# Substitutions in an antibody Fv against Megamonas acylphosphatase

Target, acylphosphatase from Megamonas: MTDVKRYKAILTGRVQGVGLRFFTMENASKLGLTGWVKNMADGTVHLEVQGEDSVITEFVNIIKKGNFIINVETFDAEEIPVIEEEKAFIIRN

Starting Fv: VH: QVQLQESGPGLVKPSQTLSLTCSFSGFSLSSPDFDAGWIRQPSGKGLEWLAHIFGDDKTYYNPSLKSRLTISKDTSKNQVSLKITSVTAADTAVYFCAHFDGEKASYGYWGQGTLVTVSS VL: DIQMTQSTSSLSASVGDRVTITCRASQSVGYNLNWYQQKPGKAVKLLIYYASFLHSGVPSRFSGSGSGTDYTLTISSLQQEDFATYFCQQAQSKPPTFGQGTKLEIK

The predicted pose of the binder on its target:
Amino acid sequence: MTDVKRYKAILTGRVQGVGLRFFTMENASKLGLTGWVKNMADGTVHLEVQGEDSVITEFVNIIKKGNFIINVETFDAEEIPVIEEEKAFIIRN
Amino acid sequence: QVQLQESGPGLVKPSQTLSLTCSFSGFSLSSPDFDAGWIRQPSGKGLEWLAHIFGDDKTYYNPSLKSRLTISKDTSKNQVSLKITSVTAADTAVYFCAHFDGEKASYGYWGQGTLVTVSS
Amino acid sequence: DIQMTQSTSSLSASVGDRVTITCRASQSVGYNLNWYQQKPGKAVKLLIYYASFLHSGVPSRFSGSGSGTDYTLTISSLQQEDFATYFCQQAQSKPPTFGQGTKLEIK
């Protein structure tokens, strides 16, 4: 039985202007996760992600690792209620 | 549309400093999203990444060449520059500048390259 | 440094052929793998980013696949303008490194 969970997170570091939102959306989509990611005016990135908890753990590790230009210094996550019938992971502006 | 053009000396003597410039059009270097890099190719060989400059002016260098490389930008001229000190024949190559597309994590636009020959 | 190996340095093919070019990383680069096309005297062109996505303006006959350490670039029906040298490049770790290139020549 699949255990679906949802998290919200706040990312700090070199996280805006470095393709993090696209990186996040692509990895979430390839893993079958749903949610959204957004740049915030204070320079942070906020996201919500939903899916199987073990898959979310894999996703979080990928995002924390980043790539050669992305540097996630902190990743503060909190569990939140699941949302029914969410179909995609999207970039919010 | 983004266009890049390298400019260099053509010929440099050993032990001298090689200076290259890359002129941009279609994108402002004052943008916080501006990133660029330098890549070189010795004749008949592959591509070697040299340096990268971010919109916030942080820099990364190829570790095997780090002490000899300086990348910089001049926003008033819309140019990125590369200097390589103490050149030898091993620095003979075509030198490319490229604009880095952060969304795609890749060098999306490149110049045509400029040949630099190090000859005594 | 992550070494990128293109085991074939030169490949001969005819117009209309299906061509596959391979690239192997010395350690995992996940999906952070790009493909570039180089023709003499011309600017290098980005073809594929994130292992499988077509860069804008790239013909649909190009495709990329793979993850982890093994990657392929495929040209489904080779055209005259596709004779060039192809490089893979990892963007996972500094320094970003290139494969040595595969030159695609007319048969």

Binder residues carry H: or L: for the heavy or light chain, and target residues have no prefix. Numbering is sequential along each chain, not by an antibody scheme.

The site comprised two loop segments (R14 and Q16 to G19; G66 to I69) and the helical residues F22, F23, E26, N27, K30 and K65. All structures and outcomes were computed, and none was measured experimentally. Each variant was compared with the parent sequence, meaning the best design up to that point, and replaced it only if it ranked higher.

## 1. H:D35→Q

H:D35, in CDR-H1, formed a salt bridge with R14. The variant's predicted binding outperformed the parent sequence, and the substitution was kept. The glutamine grazed G17, V18 and I69, while H:K58 settled against R14. A neutral amide may have suited these nonpolar neighbours better than a carboxylate.

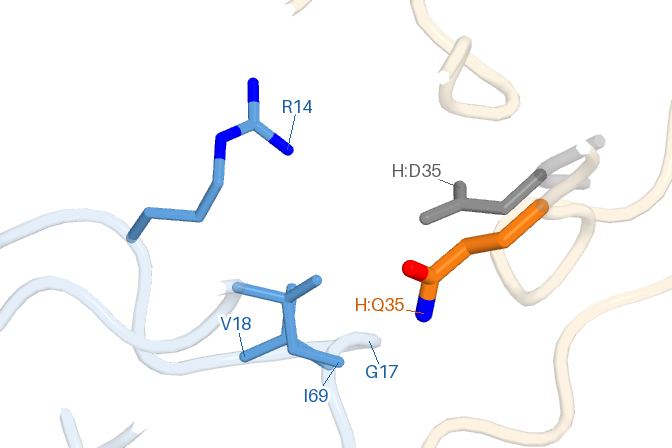
H:D35→Q, with the old side chain in gray, the new one in orange, and target residues R14, G17, V18 and I69 in blue. Only one of the repeated predictions is pictured each time, with dashes for its possible hydrogen bonds; a bond that most other predictions lack is treated as absent in the text.

## 2. L:P96→I

L:P96, in CDR-L3, rested against F68. For predicted binding, the substitution was detrimental. Isoleucine still met F68, and H:Y60 joined it there, so proline's advantage possibly lay in its compact shape or its restraint of the loop.

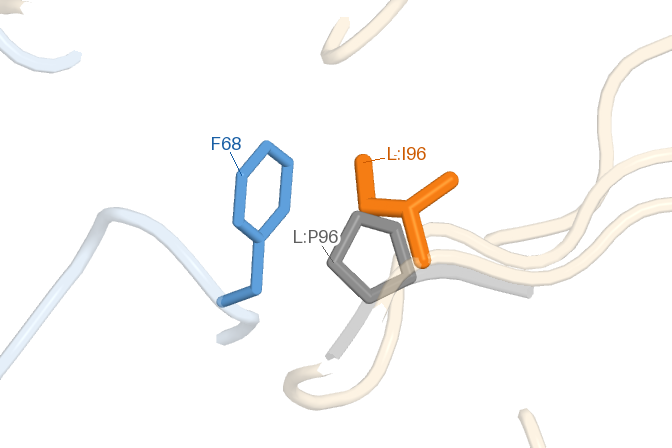
L:P96→I beside F68.

## 3. L:A91→W

L:A91, in CDR-L3, touched F68 and shared a backbone-to-backbone hydrogen bond with it. Tryptophan appeared to impair modelled binding. It preserved both interactions and reached N67 as well, but the indole may have been too bulky so close to the target backbone.

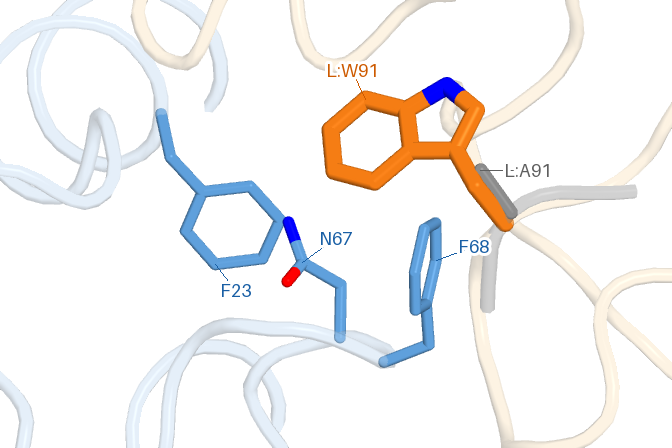
L:A91→W with F23, N67 and F68.

## 4. H:P32→S

H:P32, in CDR-H1, had no consistent contact with the target. Predicted affinity was essentially unaltered, and proline stayed. Serine made no lasting contact either, which probably explained the tolerance.

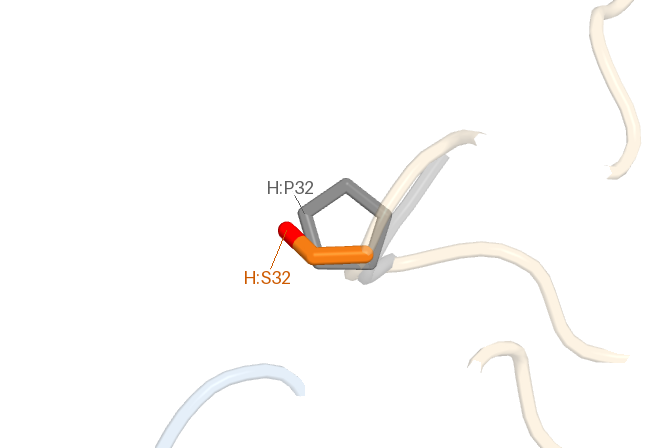
H:P32→S, with no target residue near enough to draw.

## 5. L:P96→Y

Tyrosine replaced the CDR-L3 proline that lay against F68. In predicted binding, this variant fell far below the parent sequence. The tyrosine could not be placed reliably, leaving its contacts unknown. Together with the isoleucine result, this suggested a need for proline's small, rigid ring.

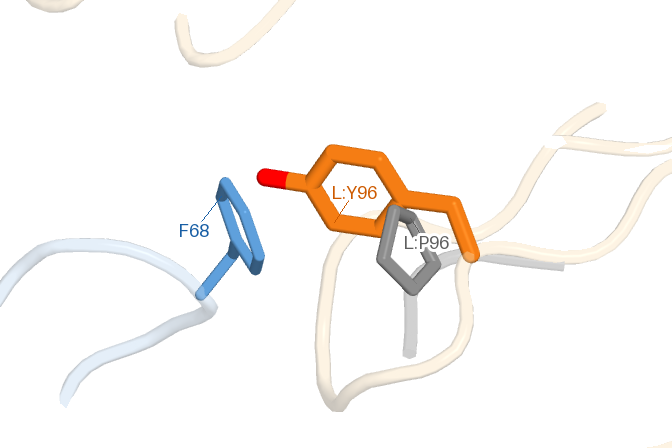
L:P96→Y beside F68.

## 6. H:Q35→I/L:A91→N

H:Q35 lightly touched G17, V18 and I69, and L:A91 held F68 by contact and a backbone hydrogen bond. As far as computed binding went, the pair was detrimental. Isoleucine skimmed G17 and I69, asparagine retained both F68 interactions, and H:Y60 met I69. These contacts did not explain the decline, and neither substitution could be blamed alone.

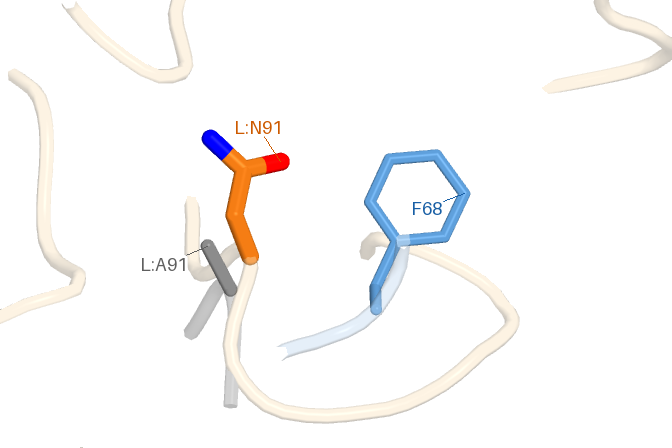
L:A91→N beside F68.

## 7. H:G102→P/L:K94→V

H:G102, in CDR-H3, brushed V18, G19 and I69, while L:K94, in CDR-L3, only just reached F68. The pair was predicted to improve binding, and both substitutions were carried forward.

Proline sat against V18 and valine against F68. Elsewhere, H:D33 closed on G17, H:Q35 on I69 and H:Y60 on F68, although L:Y50 left F22. Closer nonpolar contact with both target loops was a plausible cause, but this variant did not separate the two contributions.

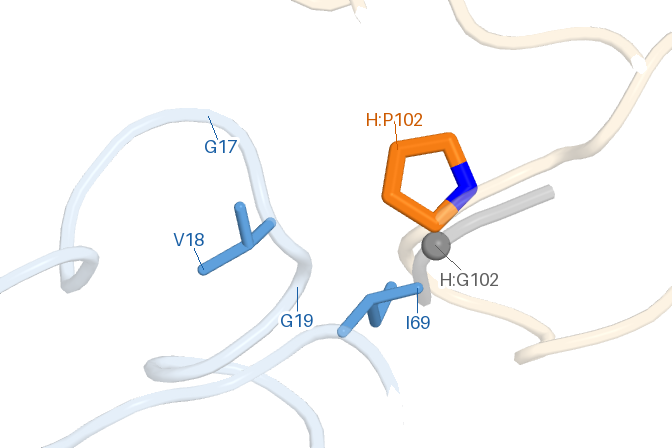
H:G102→P with G17, V18, G19 and I69.

## 8. L:N32→V/L:A91→E

L:N32, in CDR-L1, made glancing contact with F23, G66 and N67, and L:A91 adjoined F68. Predicted affinity was severely compromised.

Valine leaned on N67, and glutamate kept the contact and backbone bond with F68. H:Q35 traded its I69 contact for a hydrogen bond to the G17 backbone, and H:D33 lost G17. Placing a charge against F68 may have been costly, though the valine could also have contributed.

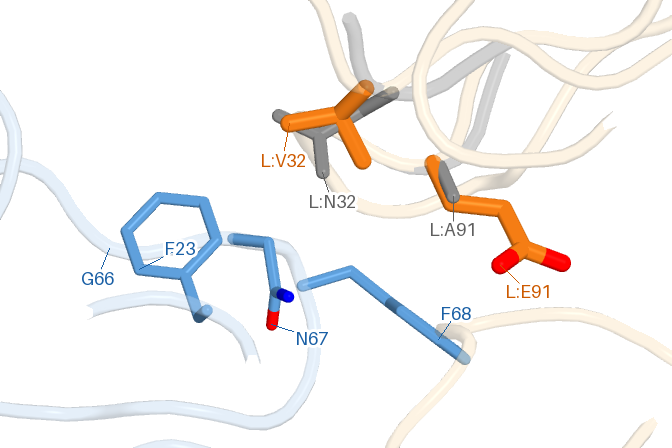
L:N32→V/L:A91→E with F23, G66, N67 and F68.

## 9. L:Y31→Q/L:N32→Q

In CDR-L1, L:Y31 lay against K30, and L:N32 sat loosely by F23, G66 and N67. The variant's predicted binding paralleled the parent sequence, which was retained. L:Q31 scarcely reached K30, whereas L:Q32 contacted F23 and N67 and hydrogen-bonded to the latter. A gain at one position may have offset a loss at the other.

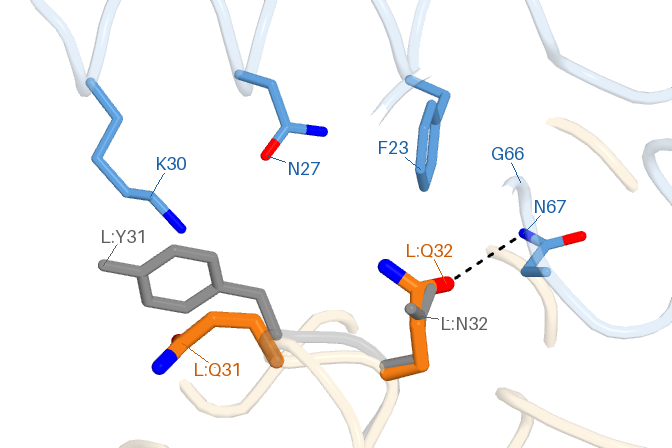
L:Y31→Q/L:N32→Q with F23, N27, K30, G66 and N67.

## 10. L:S93→R

L:S93, in CDR-L3, had marginal contact with F68. For modelled binding the substitution was neutral, and it was not kept. Arginine lay against K65, where repulsion between the positive charges may have cancelled the benefit of added contact.

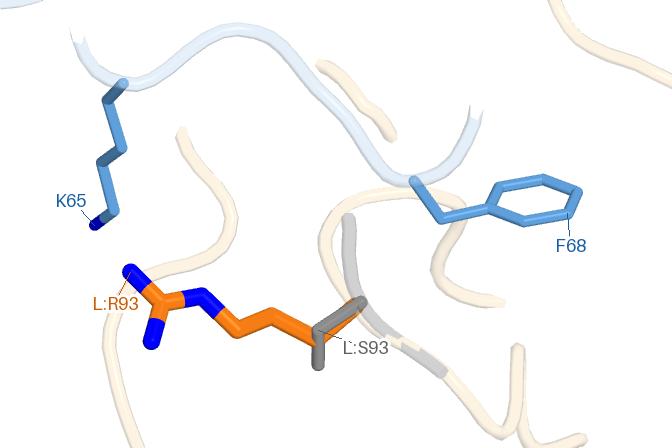
L:S93→R with K65 and F68.

## 11. L:Y50→H/L:Q92→F

L:Y50, in CDR-L2, rested on E26. L:Q92, in CDR-L3, touched K65, hydrogen-bonded to the G66 backbone and paired its own backbone with that of F68. The substitutions appeared to have no appreciable effect on predicted binding and were set aside.

The histidine's backbone hydrogen-bonded to K30. Phenylalanine kept the K65 contact and the F68 bond but lost the bond to G66, which therefore seemed either dispensable or compensated.

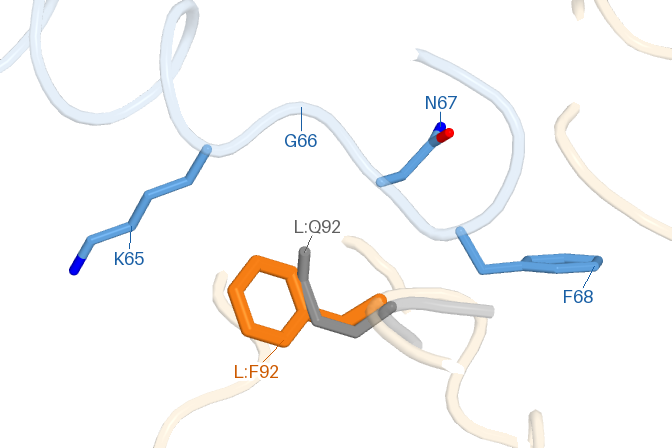
L:Q92→F with K65, G66, N67 and F68.

## 12. H:H52→F/H:D56→E

In CDR-H2, H:H52 contacted F68, and H:D56 formed a salt bridge with R14. Computed affinity was heavily compromised.

Phenylalanine reached both F68 and I69, but glutamate found no stable partner. H:K58 came off R14, and H:Y60 left F68 to hydrogen-bond with R14. Hydrogen bonds also appeared from H:Q35 to the G17 backbone and from the L:Y50 backbone to K30. The longer acid may have disrupted the arrangement around R14, although a cost from the phenylalanine could not be excluded.

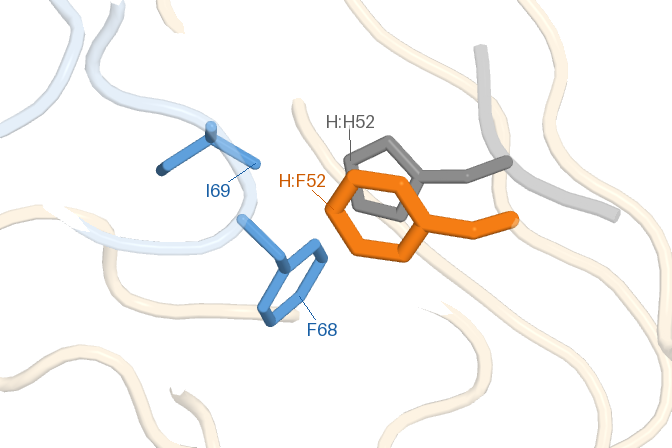
H:H52→F with F68 and I69.

## 13. H:P102→G

H:P102, which sat against V18, was returned to glycine with L:V94 still in place. The variant underperformed the parent sequence in predicted binding. Glycine only grazed V18, G19 and I69, and H:D33 lost G17. This isolated a contribution from the proline, probably through covering V18 and stiffening CDR-H3.

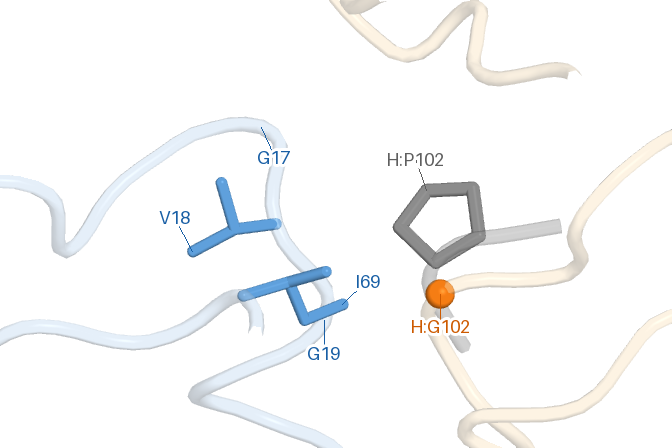
H:P102→G with G17, V18, G19 and I69.

## 14. H:G55→W

H:G55, in CDR-H2, made no sustained contact with the target. As far as predicted binding went, tryptophan was beneficial, and it entered the parent sequence. It lay across G17 and V18, while H:F54 gave up its contact with R14. The indole likely buried enough additional loop surface to outweigh that loss.

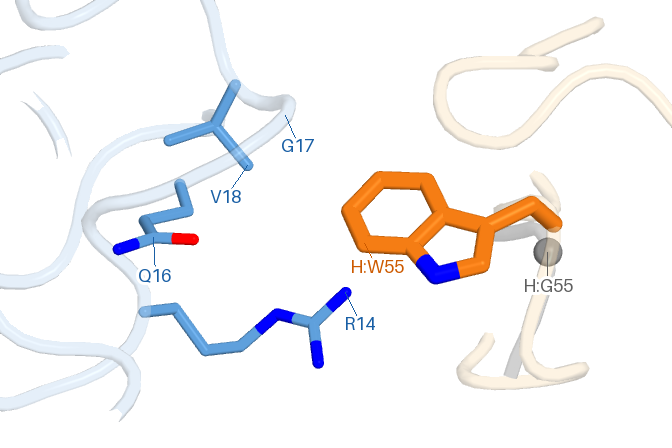
H:G55→W with R14, Q16, G17 and V18.

## 15. H:A105→E/L:Y31→F

H:A105, in CDR-H3, brushed N67, and L:Y31 leaned on K30. The pair appeared to impair computed binding. Glutamate hydrogen-bonded to N67 and contacted I69, which H:Q35 lost, while phenylalanine stayed on K30. A carboxylate beside the nonpolar I69 was a possible cause, but its effect was not separated from the loss of the tyrosine hydroxyl.

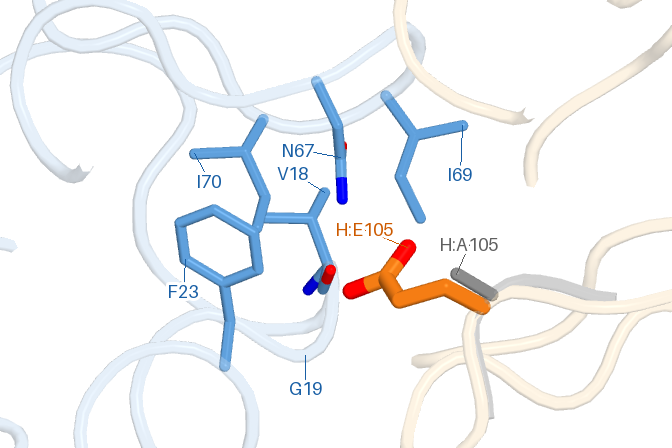
H:A105→E with V18, G19, F23, N67, I69 and I70.

## 16. H:D33→Q

H:D33, in CDR-H1, rested against G17. Predicted affinity was about the same, so aspartate remained. Glutamine made the same contact, suggesting that it did not depend on charge.

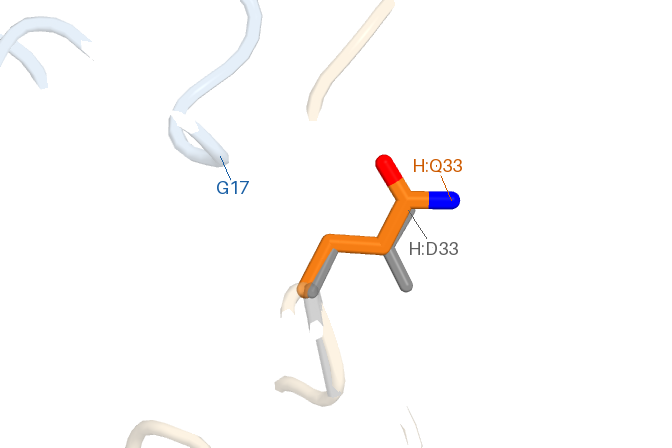
H:D33→Q beside G17.

## Final design and what the predictions favor

The best design was variant 14, carrying H:D35→Q/H:G55→W/H:G102→P/L:K94→V. Its predicted binding ranked far above that of the starting Fv, and its interface was modelled with confidence.

Final Fv: VH: QVQLQESGPGLVKPSQTLSLTCSFSGFSLSSPDFQAGWIRQPSGKGLEWLAHIFWDDKTYYNPSLKSRLTISKDTSKNQVSLKITSVTAADTAVYFCAHFDPEKASYGYWGQGTLVTVSS VL: DIQMTQSTSSLSASVGDRVTITCRASQSVGYNLNWYQQKPGKAVKLLIYYASFLHSGVPSRFSGSGSGTDYTLTISSLQQEDFATYFCQQAQSVPPTFGQGTKLEIK

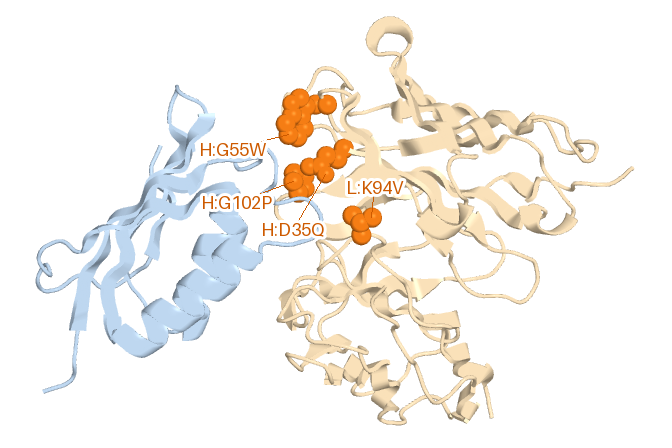
The final complex, with the target in pale blue, the binder in pale orange and the side chains that differ from the start as orange spheres.

The predictions favor a close, largely nonpolar enclosure of F68 and I69. H:H52, H:F100, L:A91, L:V94 and L:P96 surrounded F68, whose backbone bonded to those of L:A91 and L:Q92, while H:Q35, H:F54 and H:F100 covered I69. Neutral glutamine was preferred to aspartate at H:35. On the other target loop, the predictions favor a large aromatic at H:55 over G17 and V18, proline at H:102 against V18, and probably an intact salt bridge from H:D56 to R14.

L:Y31, L:Y50 and L:F53 lined the helix bearing F23, E26 and K30. The first two could be replaced in certain paired substitutions without net change, and H:32, H:33 and L:93 each tolerated the single substitution tried.

The predictions disfavor enlarging L:A91 or L:P96: every variant that did so ranked lower, even when contact with F68 survived. More tentatively, since the evidence came from paired substitutions, they also disfavor placing glutamate against F68 or I69 and disturbing H:H52 and H:D56 together.